A binder for this site on a response regulator from the DPANN group of archaea faced a problem of mixed chemistry. Across the helices, strands and loops of the surface, acidic side chains lay near basic ones and beside nonpolar methionine, isoleucine and valine. Covering such a surface strips water from its polar groups, a cost that well-placed partners have to repay.

The target sequence, possibly a single domain of the protein, was: MEKKDNQQDNKNTFKKEGKAKTAAKKTVLIIEDQDAIAEAERIILQDQYNVHLASDGLEGLKKVRAIRPDAVVLDIMMPHVDGFEVCKQIREDPSLNHVKIVMVTSKNREHDEQKGMGIGADDYIMKPFEPVELLHVLQQMLG

The starting nanobody (VHH) was: QVQLQESGGGLVQAGGSLRLSCAASGNTSNLAPMGWYRQAPGKEREFVAAITLRGRKFYADSVKGRFTISRDNAKNTVYLQMNSLKPEDTAVYYCASGGIRYWGQGTQVTVSS

Co-folded model of the target and the binder:
């Protein structure tokens, strides 16, 4: 039996850099410690956005400051520096006030959503989610 | 560039109800999420409720089941229906938009026993 893991047909082979138009293409940073999930999210977004990855909260904070992305897709459940701490530090930095934050949460963690809204997240997506849901949230937030 | 105007505050007896409104104007492209925060004298501002662009609703535990947030997108207005009010709900209620980026001037809610 033949299996194609998350294979994209014309994925990055053609380097659809032509999709990176001369107009300012929006930048999204994905902060996610599970590599398979981060890659799936990147594949969903890469045709429409400049996508960067960070594999933990500390790397995420360094990259958000360096890259100054338009949006962050931020997993809540990460070891050491979790998504709440990342969201809090972004909102505490006035130079990052433009950054839109969508947090990604697991089913049945309603309290986590309430906490994130109180510290300034812009929206939530519950895992598991359909690719179109992530695209729609970002399109609504970024235009 | 976004202006938020709260209304609907006032004095009410414990057990009563009030409905707050927050109308947004100006550059409305970054309105969501919209929400309500409150600040009692001598305390820090605390989250009350929020509604996202997609219509997801979130509440602080202290108000869950008593307060309801809603939105009229055609009017760029968010509402907070506050039922079963308690003296500890006394505070200045602030509307916020774009998460916590834009704030209104606040409306006083006073709940007497």
């Amino acid at each position: 039996m033949e299996k194609k893991d998350n294979q994209q047909d014309n994925k990055n082979t053609f380097k659809k850099e032509g999709k990176a138009k001369t107009a300012a293409k929006k930048t999204v940073l994905i902060i996610e410690d599970q590599d398979a999930i981060a890659e799936a999210e990147r594949i969903i977004l890469q045709d429409q956005y400049n996508v960067h990855l960070a594999s933990d909260g500390l790397e995420g904070l360094k990259k958000v400051r360096a890259i100054r992305p338009d949006a962050v897709v931020l997993d809540i459940m990460m070891p050491h520096v979790d998504g709440f701490e990342v969201c809090k530090q972004i909102r505490e930095d006035p130079s990052l006030n433009h950054v839109k934050i969508v947090m990604v949460t697991s089913k049945n963690r309603e309290h986590d959503e309430q906490k994130g809204m109180g510290i300034g997240a812009d929206d939530y997506i519950m895992k598991p989610f359909e690719p179109v849901e992530l695209l729609h949230v970002l399109q609504q937030m970024l235009g | 560039q976004v202006q938020l105007q709260e209304s609907g505050g006032g004095l009410v007896q414990a057990g009563g109800s009030l409905r707050l409104s927050c109308a947004a104007s100006g550059n409305t492209s970054n309105l969501a999420p919209m929400g309500w925060y409150r600040q009692a004298p001598g305390k820090e501002r605390e989250f009350v409720a929020a509604i996202t662009l997609r219509g997801r609703k979130f509440y602080a535990d202290s108000v869950k089941g008593r307060f309801t947030i809603s939105r009229d997108n055609a009017k760029n207005t968010v509402y907070l229906q506050m039922n079963s009010l308690k003296p500890e709900d006394t505070a200045v209620y602030y509307c916020a938009s774009g998460g916590i980026r834009y704030w209104g001037q606040g409306t006083q809610v006073t709940v007497s026993s």

All structures and binding effects described here were predicted, and none was measured. Residues are numbered sequentially along each chain, without an antibody scheme. Each trial changed the reference, meaning the best design so far, and was compared with it.

At the start, the binder's Pro33, Phe47, Thr52 and Phe58 gathered around target Met117, while its Arg54, Arg56, Lys64 and Arg101 paired with acidic target side chains.

Trial 1 combined p.Phe58Lys in CDR2 with p.Arg101Lys in CDR3 and underperformed the starting design in silico by a wide margin. Phe58 had rested against target Glu113, Met117 and Tyr124. Arg101 had formed a salt bridge with target Asp122 and a hydrogen bond to the backbone of target Asn97. The variant could not be placed reliably on the target. Lysine offers neither a flat ring nor arginine's spread of hydrogen-bond donors, so either change may have contributed.

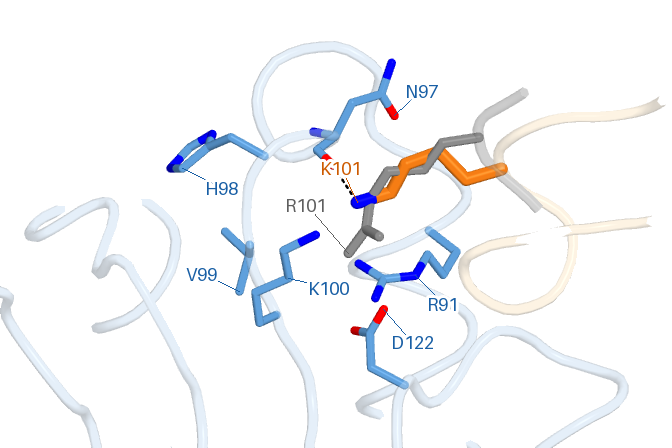
The p.Arg101Lys site near target Arg91, Asn97, Lys100 and Asp122, with the old side chain gray, the new one orange and target residues blue. Throughout, dashed lines are the polar contacts of just the one model drawn; the text follows the consensus of the predictions, so the two can differ.

Trial 2 made the single change p.Phe58Trp, which was predicted to be harmful. Tryptophan kept the position aromatic, yet no dependable binding arrangement emerged. Its larger ring system may have fitted poorly where phenylalanine had met target Glu113, Met117 and Tyr124.

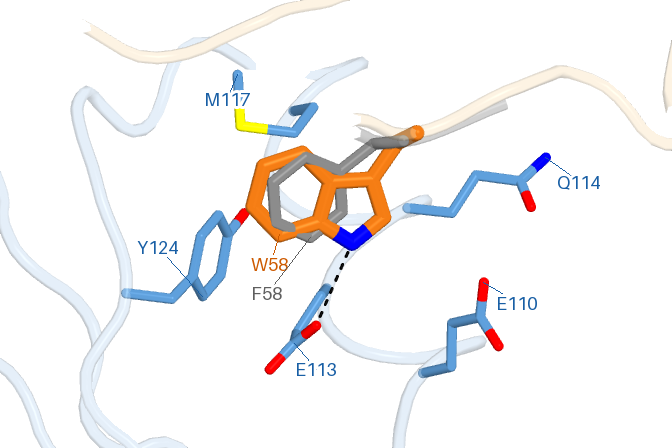
The p.Phe58Trp site with target Glu113, Gln114, Met117 and Tyr124.

In trial 3, p.Arg56Lys in CDR2 was predicted to be harmless, though it brought no gain and was not kept. Arginine's salt bridge to target Glu113 disappeared, and the lysine only grazed target Asp123 and Tyr124. That bridge was apparently worth little, as often happens when water competes for charged groups.

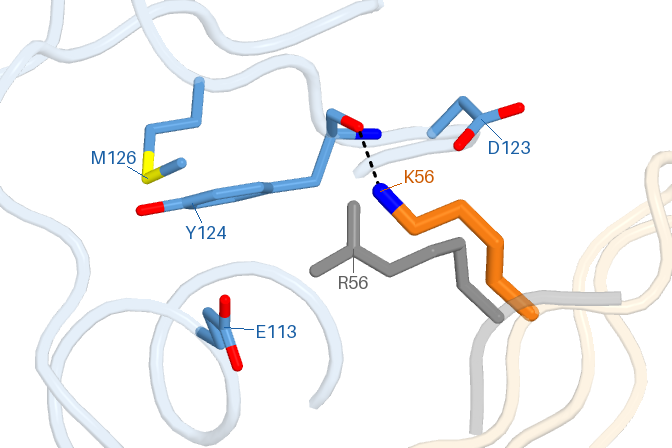
The p.Arg56Lys site with target Glu113, Asp123 and Tyr124.

Trial 4 paired p.Gly99Leu with p.Arg101Asn, both in CDR3, and the result was predicted to be very harmful. Gly99 had sat at the fringe of target Asp122, the salt-bridge partner of binder Arg101. Adding nonpolar bulk near this acid while removing its countercharge was a plausible cause, but the modelled complex was too uncertain to confirm it.

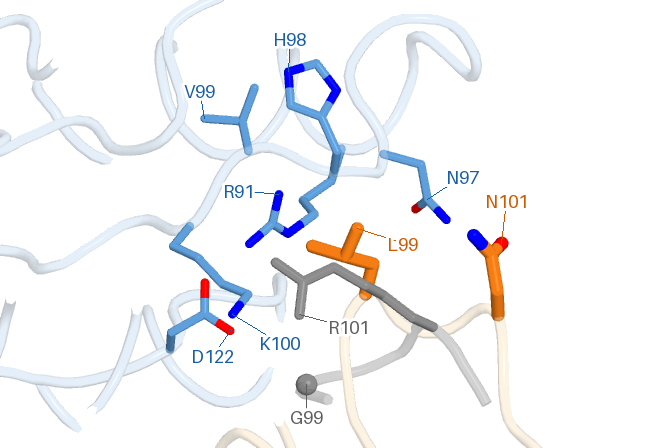
The p.Arg101Asn and p.Gly99Leu variant laid onto the earlier design's pose, near target Arg91, Asn97, Lys100 and Asp122.

The CDR2 changes of trial 5, p.Arg56Pro and p.Tyr59Arg, underperformed in silico. Arg56 had paired with target Glu113 and Tyr59 had brushed target Gln114, but the new contacts could not be established. Since trial 3 had given up the same salt bridge harmlessly, proline's constraint on the backbone or the new charge at position 59 seemed the likelier cause.

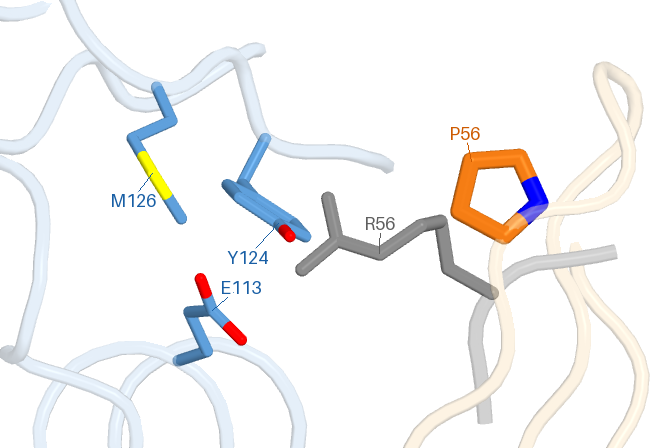
The p.Arg56Pro site with target Glu113, Tyr124 and Met126.

Trial 6 introduced p.Arg54Lys in CDR2 and was predicted to be harmful. Arg54 had bridged to target Asp123 and Glu133, donated a hydrogen bond to the backbone of target Tyr124 and lain against target Val137. With lysine, the nanobody found no convincing position. The charge was unchanged, which suggested that arginine's reach and its broad, planar guanidinium group mattered here.

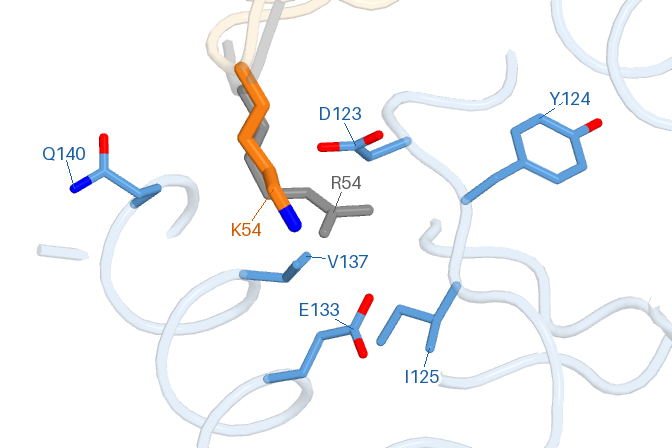
The p.Arg54Lys site with target Asp123, Tyr124, Glu133 and Val137.

With p.Leu53Asp in CDR2 and p.Arg101Gln in CDR3, trial 7 underperformed the reference in silico. Leu53 had leaned on target Gln140, and Arg101 had paired with target Asp122. Both changes made the binder more negative opposite a partly acidic surface, a possible explanation that could not be checked without a trustworthy structure.

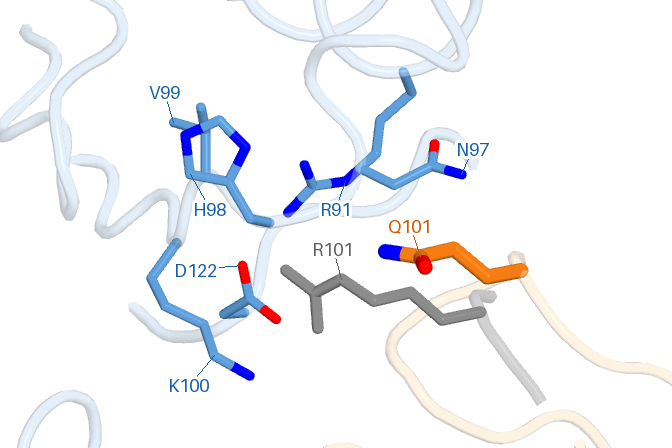
The p.Arg101Gln site with target Arg91, Asn97, Lys100 and Asp122.

Trial 8, p.Thr52Asn in CDR2, outperformed the starting design in silico and became the reference. Threonine had simply nestled against target Met117 and Asp123, whereas asparagine formed a hydrogen bond with Asp123. Its amide reaches farther than threonine's hydroxyl and probably gave the covered carboxylate a partner in place of water. Because the change came alone, the gain could be assigned to it.

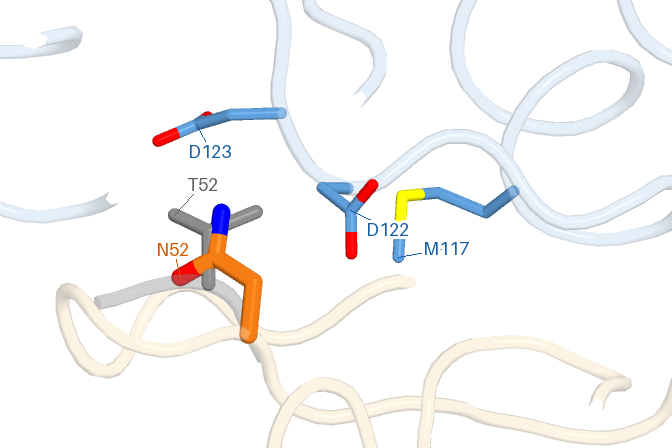
The p.Thr52Asn site with target Met117, Asp122 and Asp123.

Trial 9 added p.Leu53Arg and the CDR3 change p.Gly98Gln, a combination predicted to be harmful. Arg53 still lay against target Gln140 but brought a positive charge close to target Lys100. Position 98 had no lasting contact in either form. Elsewhere, binder Arg101 moved away from target Lys100 and lost its bridge to target Asp122. Repulsion at position 53, a less flexible CDR3, or both could have been responsible.

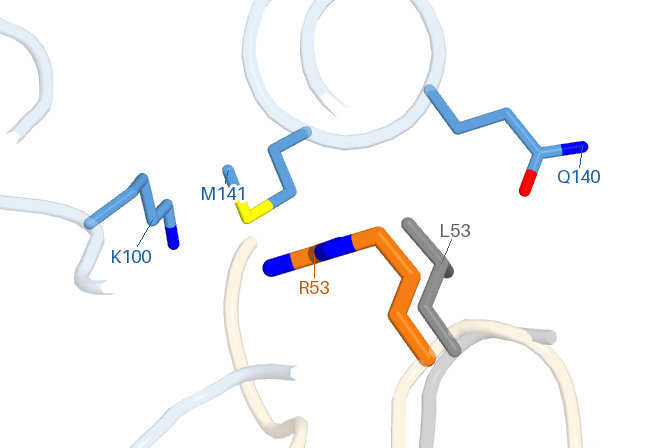
The p.Leu53Arg site with target Lys100, Gln140 and Met141.

In trial 10, p.Pro33Asn in CDR1 together with p.Tyr59Asn underperformed in silico. Asn33 retained proline's contacts with target Met117 and Asp122 and added a hydrogen bond to the backbone of target Ala121. Position 59 bonded to target Gln114 through its own backbone both before and after. Binder Ile100 lost touch with target Gly120, but the contacts gave no clear explanation for the decline.

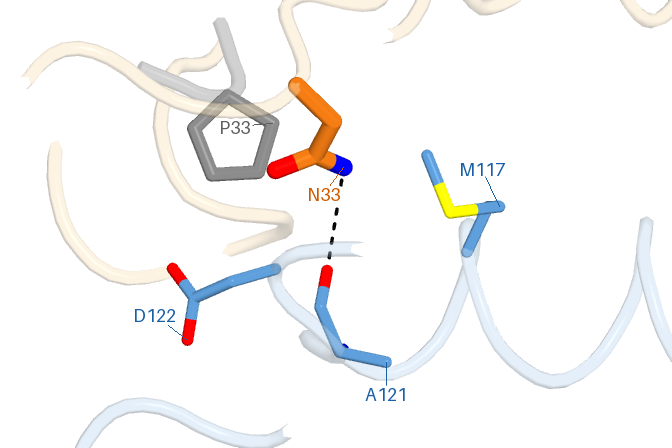
The p.Pro33Asn site with target Met117, Ala121 and Asp122.

Trial 11 joined p.Asn30Glu in CDR1 to p.Arg101Gln and was predicted to be harmful. Asn30 had only skimmed target Lys100, and glutamate formed no stable contact despite its complementary charge. Gln101 stayed against target Asn97 and escaped the like charges of target Arg91 and Lys100, but gave up the bridge to target Asp122. The pair seemed to have surrendered an interaction without supplying a replacement.

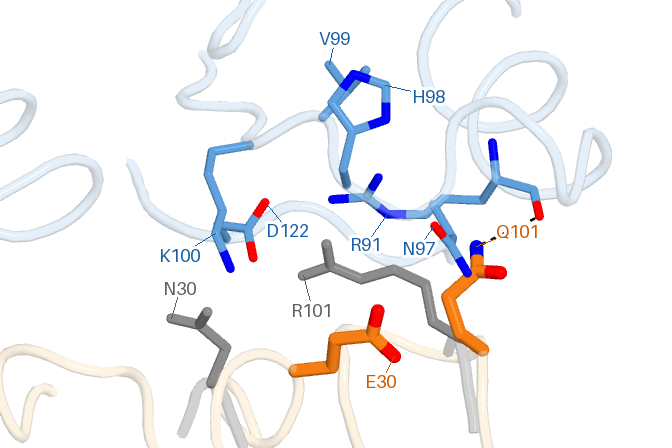
The p.Arg101Gln and p.Asn30Glu sites with target Arg91, Asn97, Lys100 and Asp122.

Trial 12, carrying p.Arg54Tyr and p.Arg101Trp, greatly underperformed in silico. The two arginines had paired with target Asp123 and Asp122, respectively, and the variant had no well-defined placement. Bulky neutral rings probably left these neighbouring acids without countercharges and may also have crowded the interface.

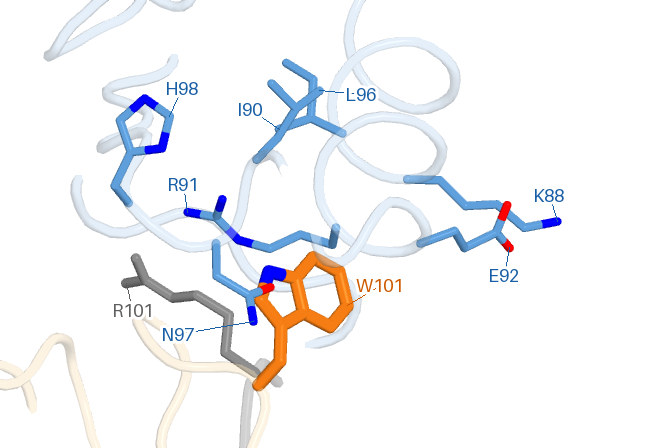
The variant with p.Arg101Trp laid onto the earlier design's pose, near target Arg91, Glu92, Leu96 and Asn97.

In trial 13, p.Tyr59Ile and the CDR3 change p.Tyr102Asp roughly matched the reference in silico and were not carried forward. Position 59 lost its backbone hydrogen bond to target Gln114, while the backbone of binder Asp61 gained such a bond. Position 102 gave up only a faint contact with target Asn97. Both tyrosine side chains appeared peripheral.

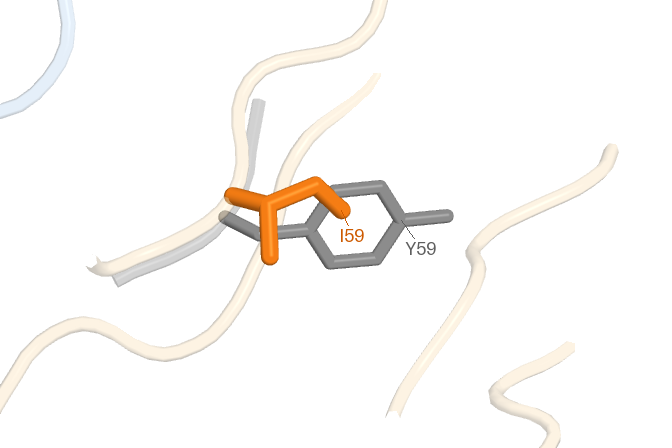
The p.Tyr59Ile site, with no target residue close enough to be drawn.

Trial 14 changed adjacent CDR3 residues through p.Arg101Gly and p.Tyr102Lys and was predicted to be very harmful. Glycine removed the side chain that had reached target Asn97 and Asp122, and lysine replaced a tyrosine at the edge of Asn97. No credible complex resulted, so a loosened loop and an ill-placed positive charge remained only possible causes.

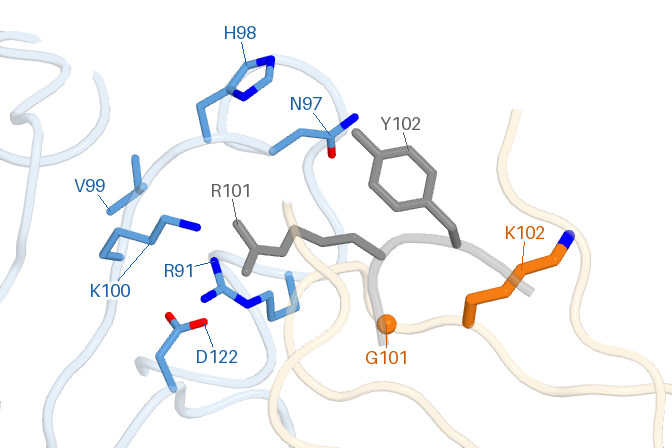
The p.Arg101Gly and p.Tyr102Lys sites with target Arg91, Asn97, Lys100 and Asp122.

Trial 15 combined p.Ala32Tyr in CDR1 with p.Arg101Ala and outperformed the reference in silico, so both changes were kept. Ala32 had been in slight contact with target Asp122, and Tyr32 lightly touched both that residue and target Lys100. Ala101 remained against target Asn97, shedding the salt bridge to Asp122 along with the like-charge approach to target Arg91 and Lys100.

The binder's CDR2 adjusted as well. Asn52 gained a hydrogen bond to the backbone of target Asp122, and Arg56 bridged to target Asp123. Arg54 replaced Leu53 against target Gln140 but lost its bond to the backbone of target Tyr124. Relief of repulsion was unlikely to be the whole explanation, since Gln101 had offered that too in trial 11. The new CDR2 bonds may have helped, and neither change could be credited alone.

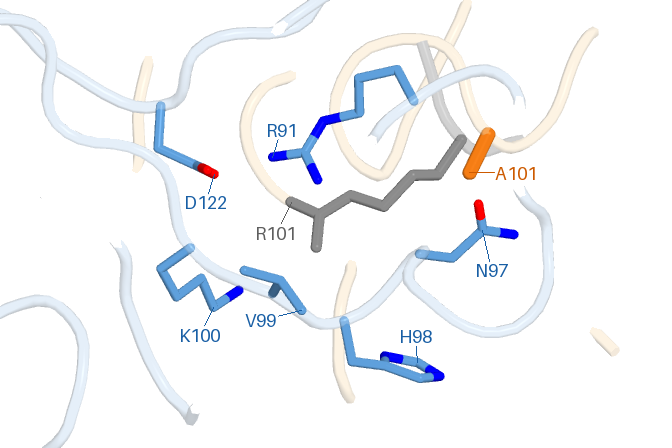
The p.Arg101Ala site with target Arg91, Asn97, Lys100 and Asp122.

The pair in trial 16, p.Arg54Pro and p.Phe58Leu, was predicted to be harmful. Proline abandoned arginine's contacts with target Asp123 and Gln140, and the nanobody shifted. Where Phe58 had covered target Met117, Leu58 lay against target Glu110, Glu113, Gln114 and Tyr124. Binder Pro33 also left Met117, and binder Tyr37 lost its bond to the backbone of target Gly118. New contacts, including one from binder Asn30 to target Gln140, apparently did not compensate.

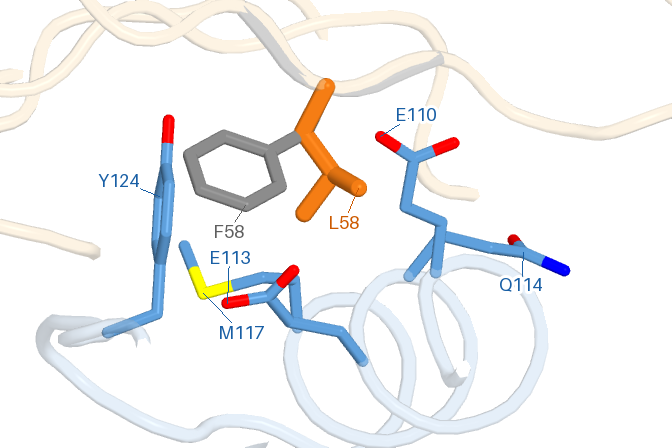
The p.Phe58Leu site, with the old binder laid onto the new pose, near target Glu110, Glu113, Gln114, Met117 and Tyr124.

Trial 17 introduced p.Pro33Arg in CDR1 and p.Ile100Arg in CDR3, outperformed in silico by a wide margin and became the reference. Arg33 preserved proline's packing against target Met117 and Asp122 while hydrogen bonding to the backbone of target Met117 and Ala121. Arg100 kept isoleucine's contacts with target Ile119 and Gly120, left target Arg91 and bonded to the backbone of target Gly118.

Binder Tyr32 also settled against target Asp122 and Asp123, forming a hydrogen bond with the latter, while binder Asn30 and Asp61 lost their bonds to target Lys100 and Gln114. Arginine probably suited this stretch because its long stem could pack while its tip reached backbone carbonyls near the end of a helix. The share of each change was not separated.

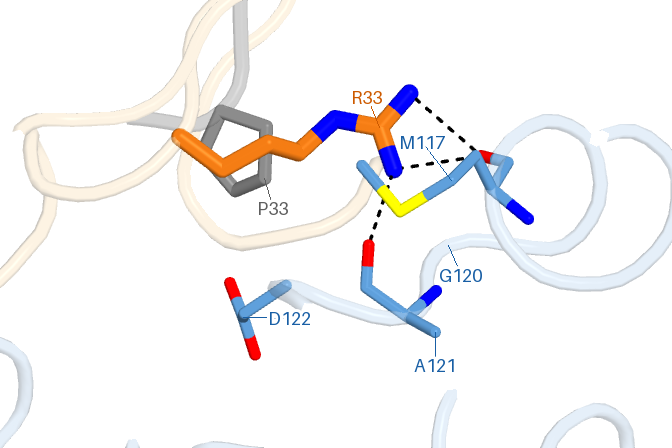
The p.Pro33Arg site with target Met117, Gly120, Ala121 and Asp122.

Trial 18 restored two starting residues through p.Tyr32Ala and p.Asn52Thr and underperformed in silico. Ala32 touched target Lys100, Asp122 and Met141 but lacked tyrosine's contact with target Gln140 and its hydrogen bond to target Asp123. Thr52 merely rested on Asp123, without asparagine's bonds to that residue and the Asp122 backbone. Gains elsewhere, including a bridge from binder Arg54 to target Glu133, did not make up the difference. As in trial 8, hydrogen-bond donors around Asp123 appeared valuable.

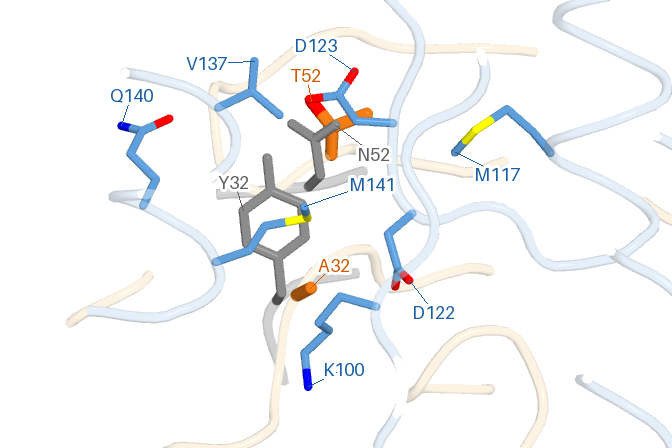
The p.Tyr32Ala and p.Asn52Thr sites with target Lys100, Asp122, Asp123, Gln140 and Met141.

The best design overall came from trial 17 and carried p.Ala32Tyr, p.Pro33Arg, p.Thr52Asn, p.Ile100Arg and p.Arg101Ala. It far outperformed the starting nanobody in silico, and its interface was modelled with confidence.

Its sequence was: QVQLQESGGGLVQAGGSLRLSCAASGNTSNLYRMGWYRQAPGKEREFVAAINLRGRKFYADSVKGRFTISRDNAKNTVYLQMNSLKPEDTAVYYCASGGRAYWGQGTQVTVSS

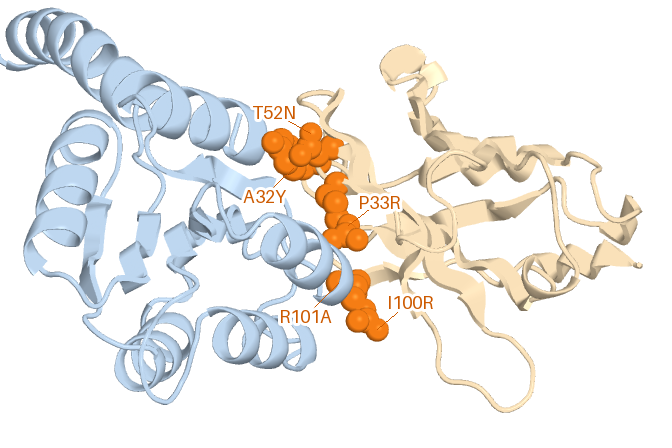
The whole final complex, with the target pale blue, the binder pale orange and the side chains that differ from the start as orange spheres.

Taken together, the predictions favored a binder that offered hydrogen-bond donors to target Asp123 and to the target backbone from Met117 to Asp122. On the binder, this meant asparagine at position 52 and arginine at 54, each supported by a single-change trial. It also meant arginines at 33 and 100, and tyrosine at 32 with a small alanine at 101, although these were supported only in pairs. The binder's Phe47 and Phe58 provided nonpolar cover for target Met117 and its Tyr37 bonded to the nearby backbone, but framework positions 47 and 37 were never varied. Side chains at 56, 59 and 102 tolerated some substitutions.

The predictions disfavored lysine at binder position 54 and tryptophan at 58, however conservative those changes looked. With less certainty, because the changes came in pairs, they also argued against a charge at 53, proline at 54 or 56, and larger residues in place of the CDR3 glycines. Positive charge appeared most useful where the side chain could both pack against the target and reach an acceptor, away from the target's own Arg91 and Lys100.